Student: The target is the Hpt domain protein from Pirellula sp. SH-Sr6A.
Target sequence: MLMNKKLHSPLAFDPDFTPVLIEFVSNLRLRDAAIREALRSKDLPSLRRIAHQLKGAFGAYGFPALTNLAADVERLIDSGEGLRDIAIASDRLLDAMSLVSAEPETL
Starting binder sequence: SLREAFREFIRLLREEGLSPREAIEEVARKYGGESPRVSELIREFQEYLDENPADRPEAIDYMVKLFLEFEQ

Backbone model:
Amino acid sequence: MLMNKKLHSPLAFDPDFTPVLIEFVSNLRLRDAAIREALRSKDLPSLRRIAHQLKGAFGAYGFPALTNLAADVERLIDSGEGLRDIAIASDRLLDAMSLVSAEPETL
Amino acid sequence: SLREAFREFIRLLREEGLSPREAIEEVARKYGGESPRVSELIREFQEYLDENPADRPEAIDYMVKLFLEFEQ
């Protein structure tokens, strides 16, 4: 069993943001499924749109590692890279998305 | 204050089920004369909705971004 550290938003400490942060994180399941479907169908326009939206949202909620991973997917599509490299970058994004938590970071 | 306007916007969306347009119009009614900063926040979000008429989850994420920019 691998020990994976969760990723946290600084907004989790602010009660005015916790409801929208929780909703955003809970909806990541739908984004995950949409990315997987776009890869399966080779629908690069849809994948680019999802990556662009996630880049903006992860930036707003303060998940910089995911902002960068989403930006990488968008950039590879815009550069005309092959599907193999786009899928690799997308899998890195999906793996990181699975670590996102709406809970505040505790020590 | 900006924070009170933001809090009310989120409450209207989540507790009263208003659309982003309906919610920002009610916030404008309640807070629009409070200060230039609050008025500017409201105006910027209304302009965003004019350009992006149909995506509720993205509108919420944009308001989070906008509020944090204005509160600094």
Every structure and every binding effect discussed here is a computational prediction, not a measurement.

What does Arg3Ala/Arg7Lys/Phe67Tyr do to the interaction with the target?

Tutor: It is predicted to loosen the interaction greatly, so the starting design remains the current lead. On the binder's helix 1, Arg3 forms salt bridges with target Asp14 and Asp16, whereas Ala3 reaches neither. Lys7 keeps Arg7's salt bridge to target Asp16, and on helix 4 Tyr67 still lies against target Phe17, as Phe67 did. The lost charge pairing at position 3 probably contributes, but the three substitutions come together, so none can be blamed alone.

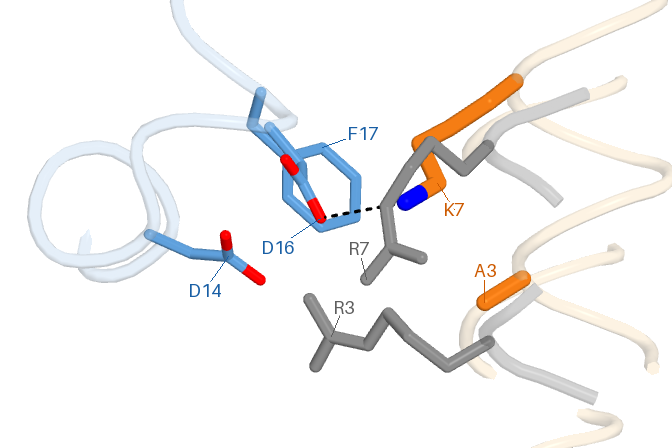
Close-up of Arg3Ala/Arg7Lys near target Asp14, Asp16 and Phe17, with the old side chains gray, the new ones orange and the target's residues blue. These views use one predicted model apiece and draw its polar contacts as dashes; the discussion ignores those that don't recur across predictions.

Student: Does Arg14Leu/Asp61Glu weaken or strengthen the binder's grip on the target?

Tutor: The prediction is that it strengthens it, and both substitutions are carried forward. Arg14, on helix 1, touches target Pro19 and forms a salt bridge with target Glu23. Leu14 gives up that charge pair but contacts Pro19, Val20 and Glu23. On helix 4, Glu61 still touches target Ala57 and Tyr61, without Asp61's hydrogen bond to Tyr61. A plausible reason for the gain is that nonpolar Leu14 suits Pro19 and Val20, though the variant doesn't separate the two substitutions.

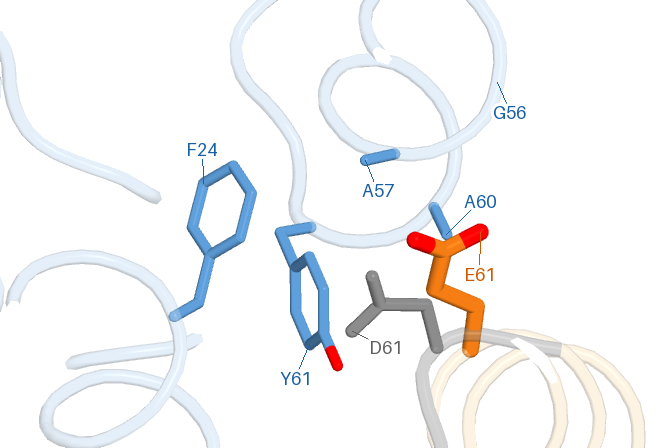
Close-up of Asp61Glu beside target Phe24, Gly56, Ala57, Ala60 and Tyr61.

Student: How would you categorise Arg3Val/Glu58Ala/Ile60Phe: affinity-enhancing, affinity-reducing or affinity-neutral?

Tutor: Affinity-reducing by a wide margin, according to the prediction; the current lead stays. The binder also settles into a different pose. Val3 has no contact to replace Arg3's salt bridges with target Asp14 and Asp16. Glu58 only grazed target Gln53, and Ala58 touches nothing. Ile60 sat against target Val20, while Phe60 meets Leu11, Phe17, Ala60 and Tyr61. So the larger side chain finds more neighbours, yet the design fares much worse. Loss of positive charge at position 3 may be part of it.

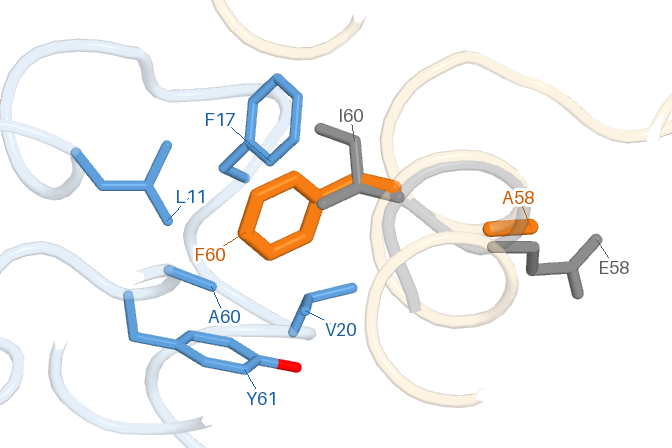
Close-up of Ile60Phe/Glu58Ala near target Leu11, Phe17, Val20, Ala60 and Tyr61, with the old binder laid onto the new pose.

Student: What is the impact of Tyr31His/Glu34Ala on the bound state?

Tutor: The bound state is predicted to be essentially unaltered, and the current lead is kept as it was. Position 31 is on helix 2 and position 34 in a loop. Neither residue contacts the target before or after the change, which probably explains the small effect.

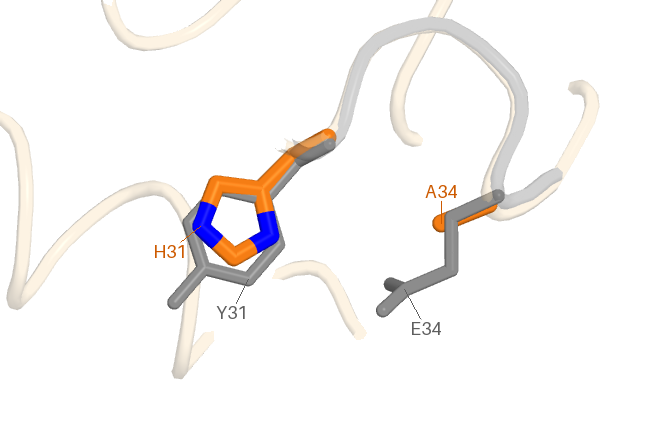
Close-up of Tyr31His/Glu34Ala, with no target residue close enough to be drawn.

Student: And Ile10Val/Val64Thr, what does that do to the interaction?

Tutor: It is predicted to loosen it, a plain loss rather than a drastic one, so the current lead stands. On helix 1, Val10 still touches target Val20. On helix 4, Thr64 keeps Val64's contact with target Phe17 and adds Tyr61. Elsewhere, Glu58 gains a hydrogen bond to target Gln53, while Lys65 loses its contact with Ala60. These contacts don't clearly explain the decline; perhaps Val10, being smaller than Ile10, simply fills less space.

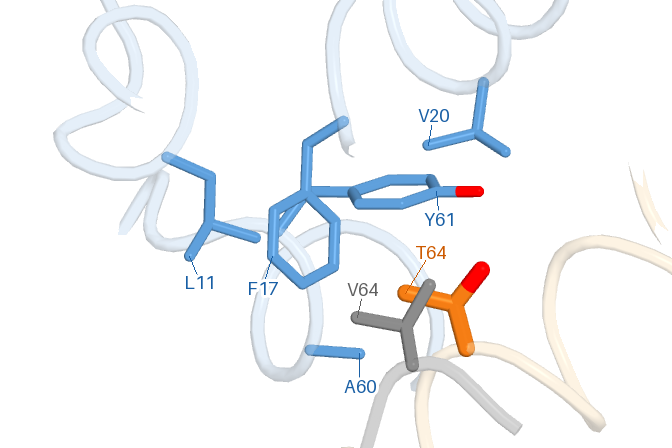
Close-up of Val64Thr near target Leu11, Phe17, Val20, Ala60 and Tyr61.

Student: Would Glu58Asp/Leu68Glu weaken or strengthen the grip?

Tutor: Weaken it, and by a lot, in the prediction; the current lead is unchanged. Leu68, on helix 4, rests against target Leu11 and Phe17, and Glu58 lightly brushes Gln53. For the variant, the model finds no placement reliable enough to read contacts from. A likely contributor is the negative charge of Glu68, a poor match for nonpolar Leu11 and Phe17.

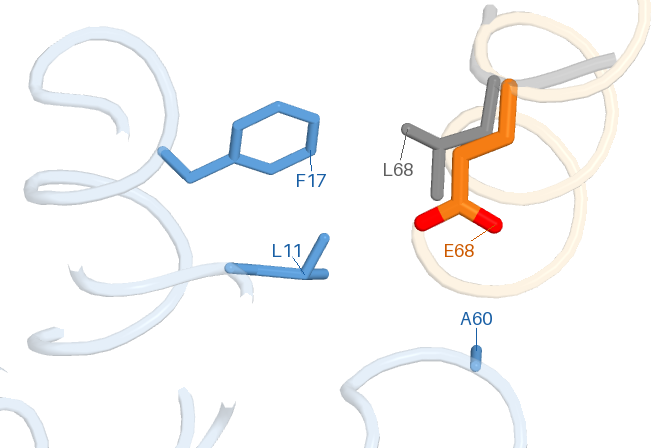
Close-up of Leu68Glu near target Leu11, Phe17 and Ala60, with the variant laid onto the earlier design's pose.

Student: How does Leu14Val/Glu61Gly/Val64Lys rate: enhancing, reducing or neutral?

Tutor: Strongly affinity-reducing, as predicted, so nothing is carried forward. In the current lead, Leu14 touches target Pro19, Val20 and Glu23; Glu61 touches Ala57 and Tyr61; Val64 touches Phe17. Again the variant has no dependable pose, so its new contacts are unknown. Placing a charged lysine where Val64 met aromatic Phe17 could well hurt, but all three positions changed at once.

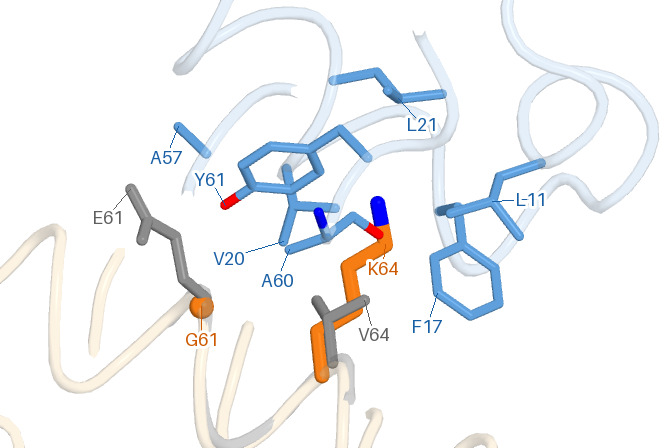
Close-up of Val64Lys/Glu61Gly near target Leu11, Phe17, Val20, Leu21, Ala57, Ala60 and Tyr61, with the variant laid onto the earlier design's pose.

Student: How would Pro53Gln/Ile60Leu/Glu61Asp affect the bound state?

Tutor: The bound state is predicted to be stabilised, and all three substitutions join the current lead. Position 53, in a loop, touches no target residue with either side chain. Leu60 contacts target Glu23 where Ile60 contacted Val20. Asp61, a return to the starting residue, keeps Ala57 and Tyr61, adds a hydrogen bond to Tyr61 and forms a salt bridge with target Arg31. Nearby, Glu58 now hydrogen-bonds to Gln53. The new charge pairing with Arg31 may help in this pose, although its share can't be isolated.

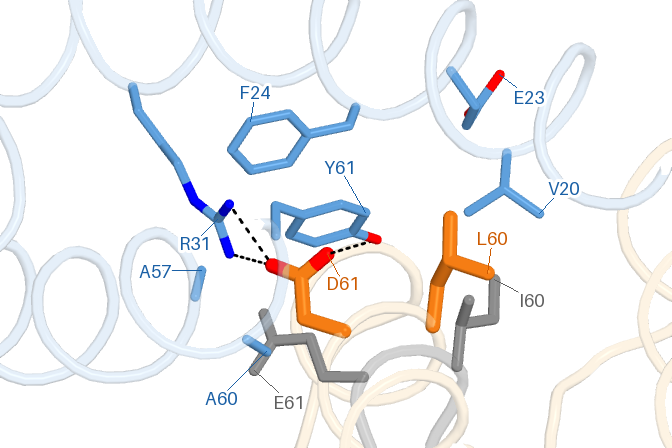
Close-up of Glu61Asp/Ile60Leu near target Val20, Glu23, Phe24, Arg31, Ala57, Ala60 and Tyr61.

Student: Starting from that lead, what does Phe6Val/Asp61Glu do to the interaction?

Tutor: The prediction has it loosening the interaction greatly, and the current lead stays. Phe6, on helix 1, lies against target Phe17; Val6 makes no lasting contact. Glu61 keeps Ala57 and Tyr61 and adds Ala60, but loses the salt bridge to Arg31 and the hydrogen bond to Tyr61. Glu58 also lets go of Gln53. Ile10 does reach Phe17, evidently without making up the difference. Val6 is probably too small to replace Phe6, though position 61 may share the blame.

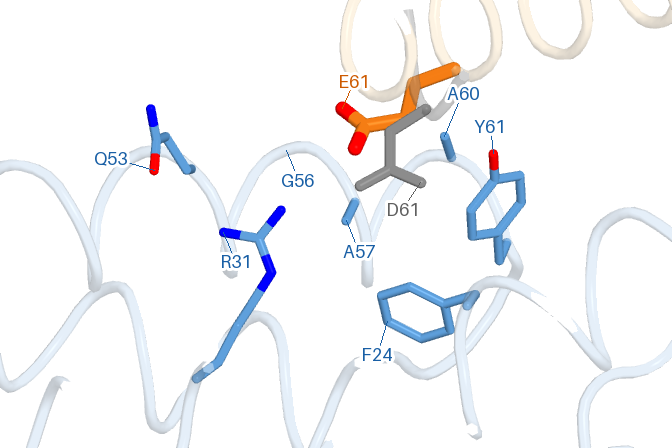
Close-up of Asp61Glu near target Phe24, Arg31, Gln53, Gly56, Ala57, Ala60 and Tyr61.

Student: Does Phe6Tyr/Ile10Arg/Glu58Asp weaken the grip or strengthen it?

Tutor: It is predicted to weaken it severely, leaving the current lead in place. Yet Tyr6 keeps target Phe17 and gains a hydrogen bond to the backbone of Asp16. Arg10 keeps Val20, adds Pro19, and forms both a salt bridge with Asp16 and a hydrogen bond to its backbone. Asp58 swaps Gln53 for a salt bridge with Arg31, which Asp61 gives up. The contacts look richer, so they don't explain the loss.

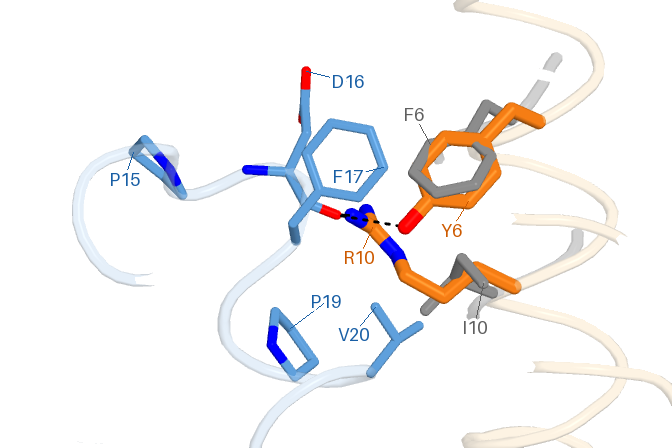
Close-up of Ile10Arg/Phe6Tyr near target Pro15, Asp16, Phe17, Val20 and Pro19.

Student: What category fits Phe6Tyr/Glu58Arg/Leu60Trp?

Tutor: Affinity-reducing, with a large predicted drop; the current lead holds. The pose shifts. Tyr6 merely grazes target Ala60 instead of meeting Phe17, and Arg58 makes no contact where Glu58 held Gln53. Trp60 trades Glu23 for Leu11, Phe17, Val20, Ala60 and Tyr61. Trp60 is much bulkier than Leu60, which may help force the binder out of its earlier position.

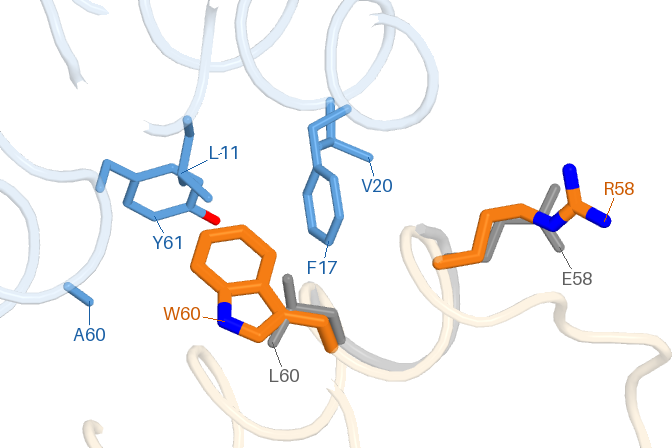
Close-up of Leu60Trp/Glu58Arg near target Leu11, Phe17, Val20, Ala60 and Tyr61, with the old binder laid onto the new pose.

Student: How would Arg7Asn/Leu60Trp/Asp61Glu change the bound state?

Tutor: It is predicted to be heavily destabilised, so the current lead is retained. There, Arg7 pairs with target Asp16, Leu60 touches Glu23, and Asp61 engages Arg31, Ala57 and Tyr61. The variant's pose is too uncertain to say what replaces them. One likely cost is that neutral Asn7 cannot form Arg7's salt bridge.

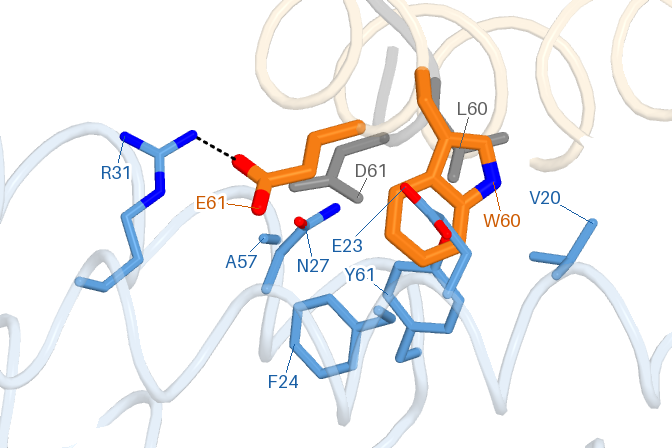
Close-up of Leu60Trp/Asp61Glu near target Val20, Glu23, Phe24, Asn27, Arg31, Ala57 and Tyr61.

Student: Arg3Glu/Asp61Arg reverses two charges. What does it do to the interaction?

Tutor: Nothing notable is predicted; the interaction holds, and the current lead is not replaced. The pose, however, is different. Glu3 pairs with target Lys55 rather than Asp14 and Asp16. Arg61 leaves Arg31, Ala57 and Tyr61, and instead forms a salt bridge with Glu23 and touches Val20. Each reversed charge finds an opposite partner, which may be why little is lost.

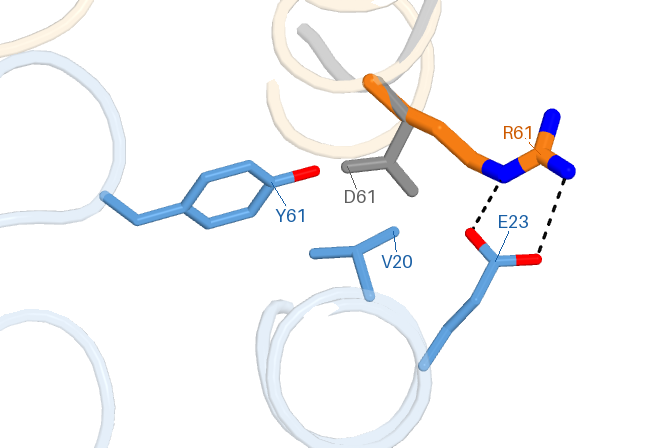
Close-up of Asp61Arg near target Val20, Glu23 and Tyr61, with the old binder laid onto the new pose.

Student: Would Val64Glu/Leu68Met strengthen or weaken the grip?

Tutor: Weaken it markedly, by the prediction, and the current lead remains. Val64 rests against target Phe17 and Tyr61, and Leu68 against Leu11 and Phe17. No trustworthy pose emerges for the variant. Charged Glu64 probably sits badly beside these largely nonpolar side chains, while the effect of Met68 can't be separated.

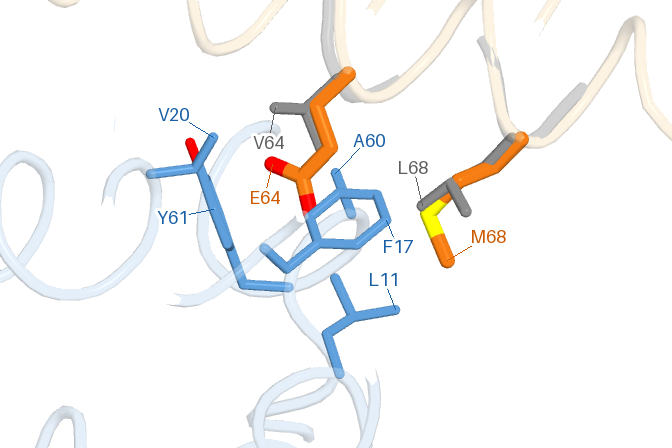
Close-up of Val64Glu/Leu68Met near target Leu11, Phe17, Val20, Ala60 and Tyr61, with the variant laid onto the earlier design's pose.

Student: Is Gln53Glu/Leu60Gln/Val64Ile enhancing, reducing or neutral?

Tutor: Affinity-reducing, and the predicted loss is large; the current lead stays. Glu53 touches nothing, like Gln53. Gln60 loses Glu23 but contacts Val20, hydrogen-bonds to its backbone and also hydrogen-bonds to Tyr61. Ile64 keeps Phe17 and Tyr61 and adds Val20. Pro57 loses Asn27. On contacts alone this looks respectable, so the size of the drop is unexplained.

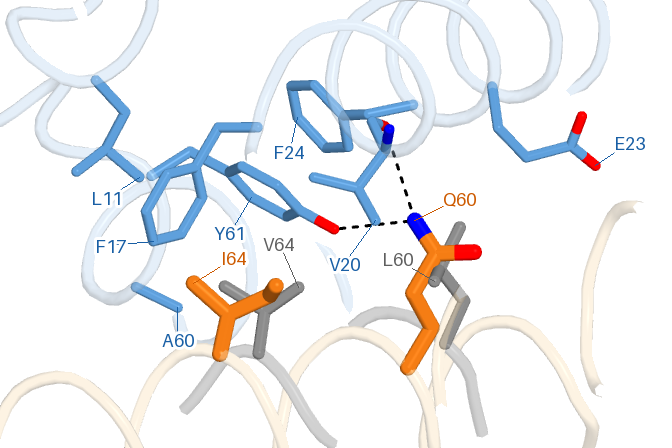
Close-up of Val64Ile/Leu60Gln near target Leu11, Phe17, Val20, Glu23, Phe24, Ala60 and Tyr61.

Student: And the impact of Arg3Phe/Val64Ala on the bound state?

Tutor: The bound state is predicted to be strongly destabilised, and the current lead is unchanged. Arg3 pairs with target Asp14 and Asp16, and Val64 touches Phe17 and Tyr61; the variant yields no reliable pose to compare. Uncharged Phe3 cannot form those salt bridges, a likely part of the loss, with the smaller Ala64 another possible part.

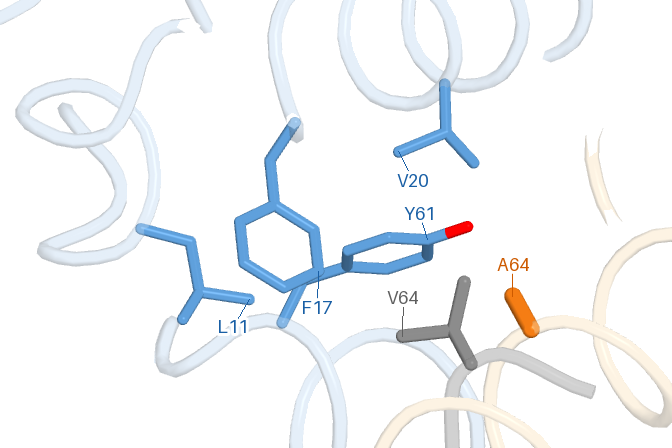
Close-up of Val64Ala near target Leu11, Phe17, Val20 and Tyr61.

Student: Which design is best overall?

Tutor: The lead formed by Pro53Gln/Ile60Leu/Glu61Asp on top of Arg14Leu. It is predicted to bind far better than the start, from which it differs by Arg14Leu, Pro53Gln and Ile60Leu.
Final binder sequence: SLREAFREFIRLLLEEGLSPREAIEEVARKYGGESPRVSELIREFQEYLDENQADRPEALDYMVKLFLEFEQ

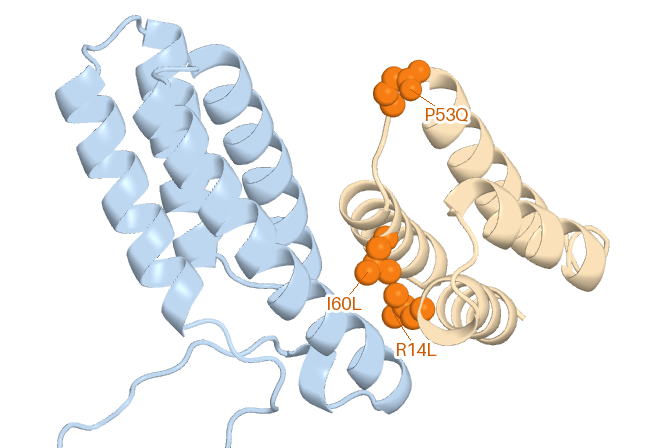
The whole final complex, with the target pale blue, the binder pale orange and the side chains that differ from the start shown as orange spheres.

Student: So what does this target want from a binder?

Tutor: The predictions favor positive charge at positions 3 and 7, facing target Asp14 and Asp16. Ala, Val and Phe at position 3 all appear in variants with large losses; Glu3 is tolerated only alongside Asp61Arg, in another pose.

Around target Leu11, Phe17 and Val20, they favor nonpolar side chains: Phe6, Ile10, Val64, Phe67 and Leu68. Position 64 looks exacting, since Thr, Lys, Glu, Ile and Ala all accompany losses, so avoid charge there and at position 68. Leu14 suits Pro19, and Leu60 is the best choice seen at its position; Phe, Trp and Gln there all come with large losses.

Glu58 near Gln53 and Asp61 near Arg31 and Tyr61 are worth keeping, though Glu61 has a mixed history. Positions 31 and 34 seem free to vary. Most substitutions were combined, so treat these as leanings, not rules for single residues, and remember that added contacts alone do not ensure a better prediction.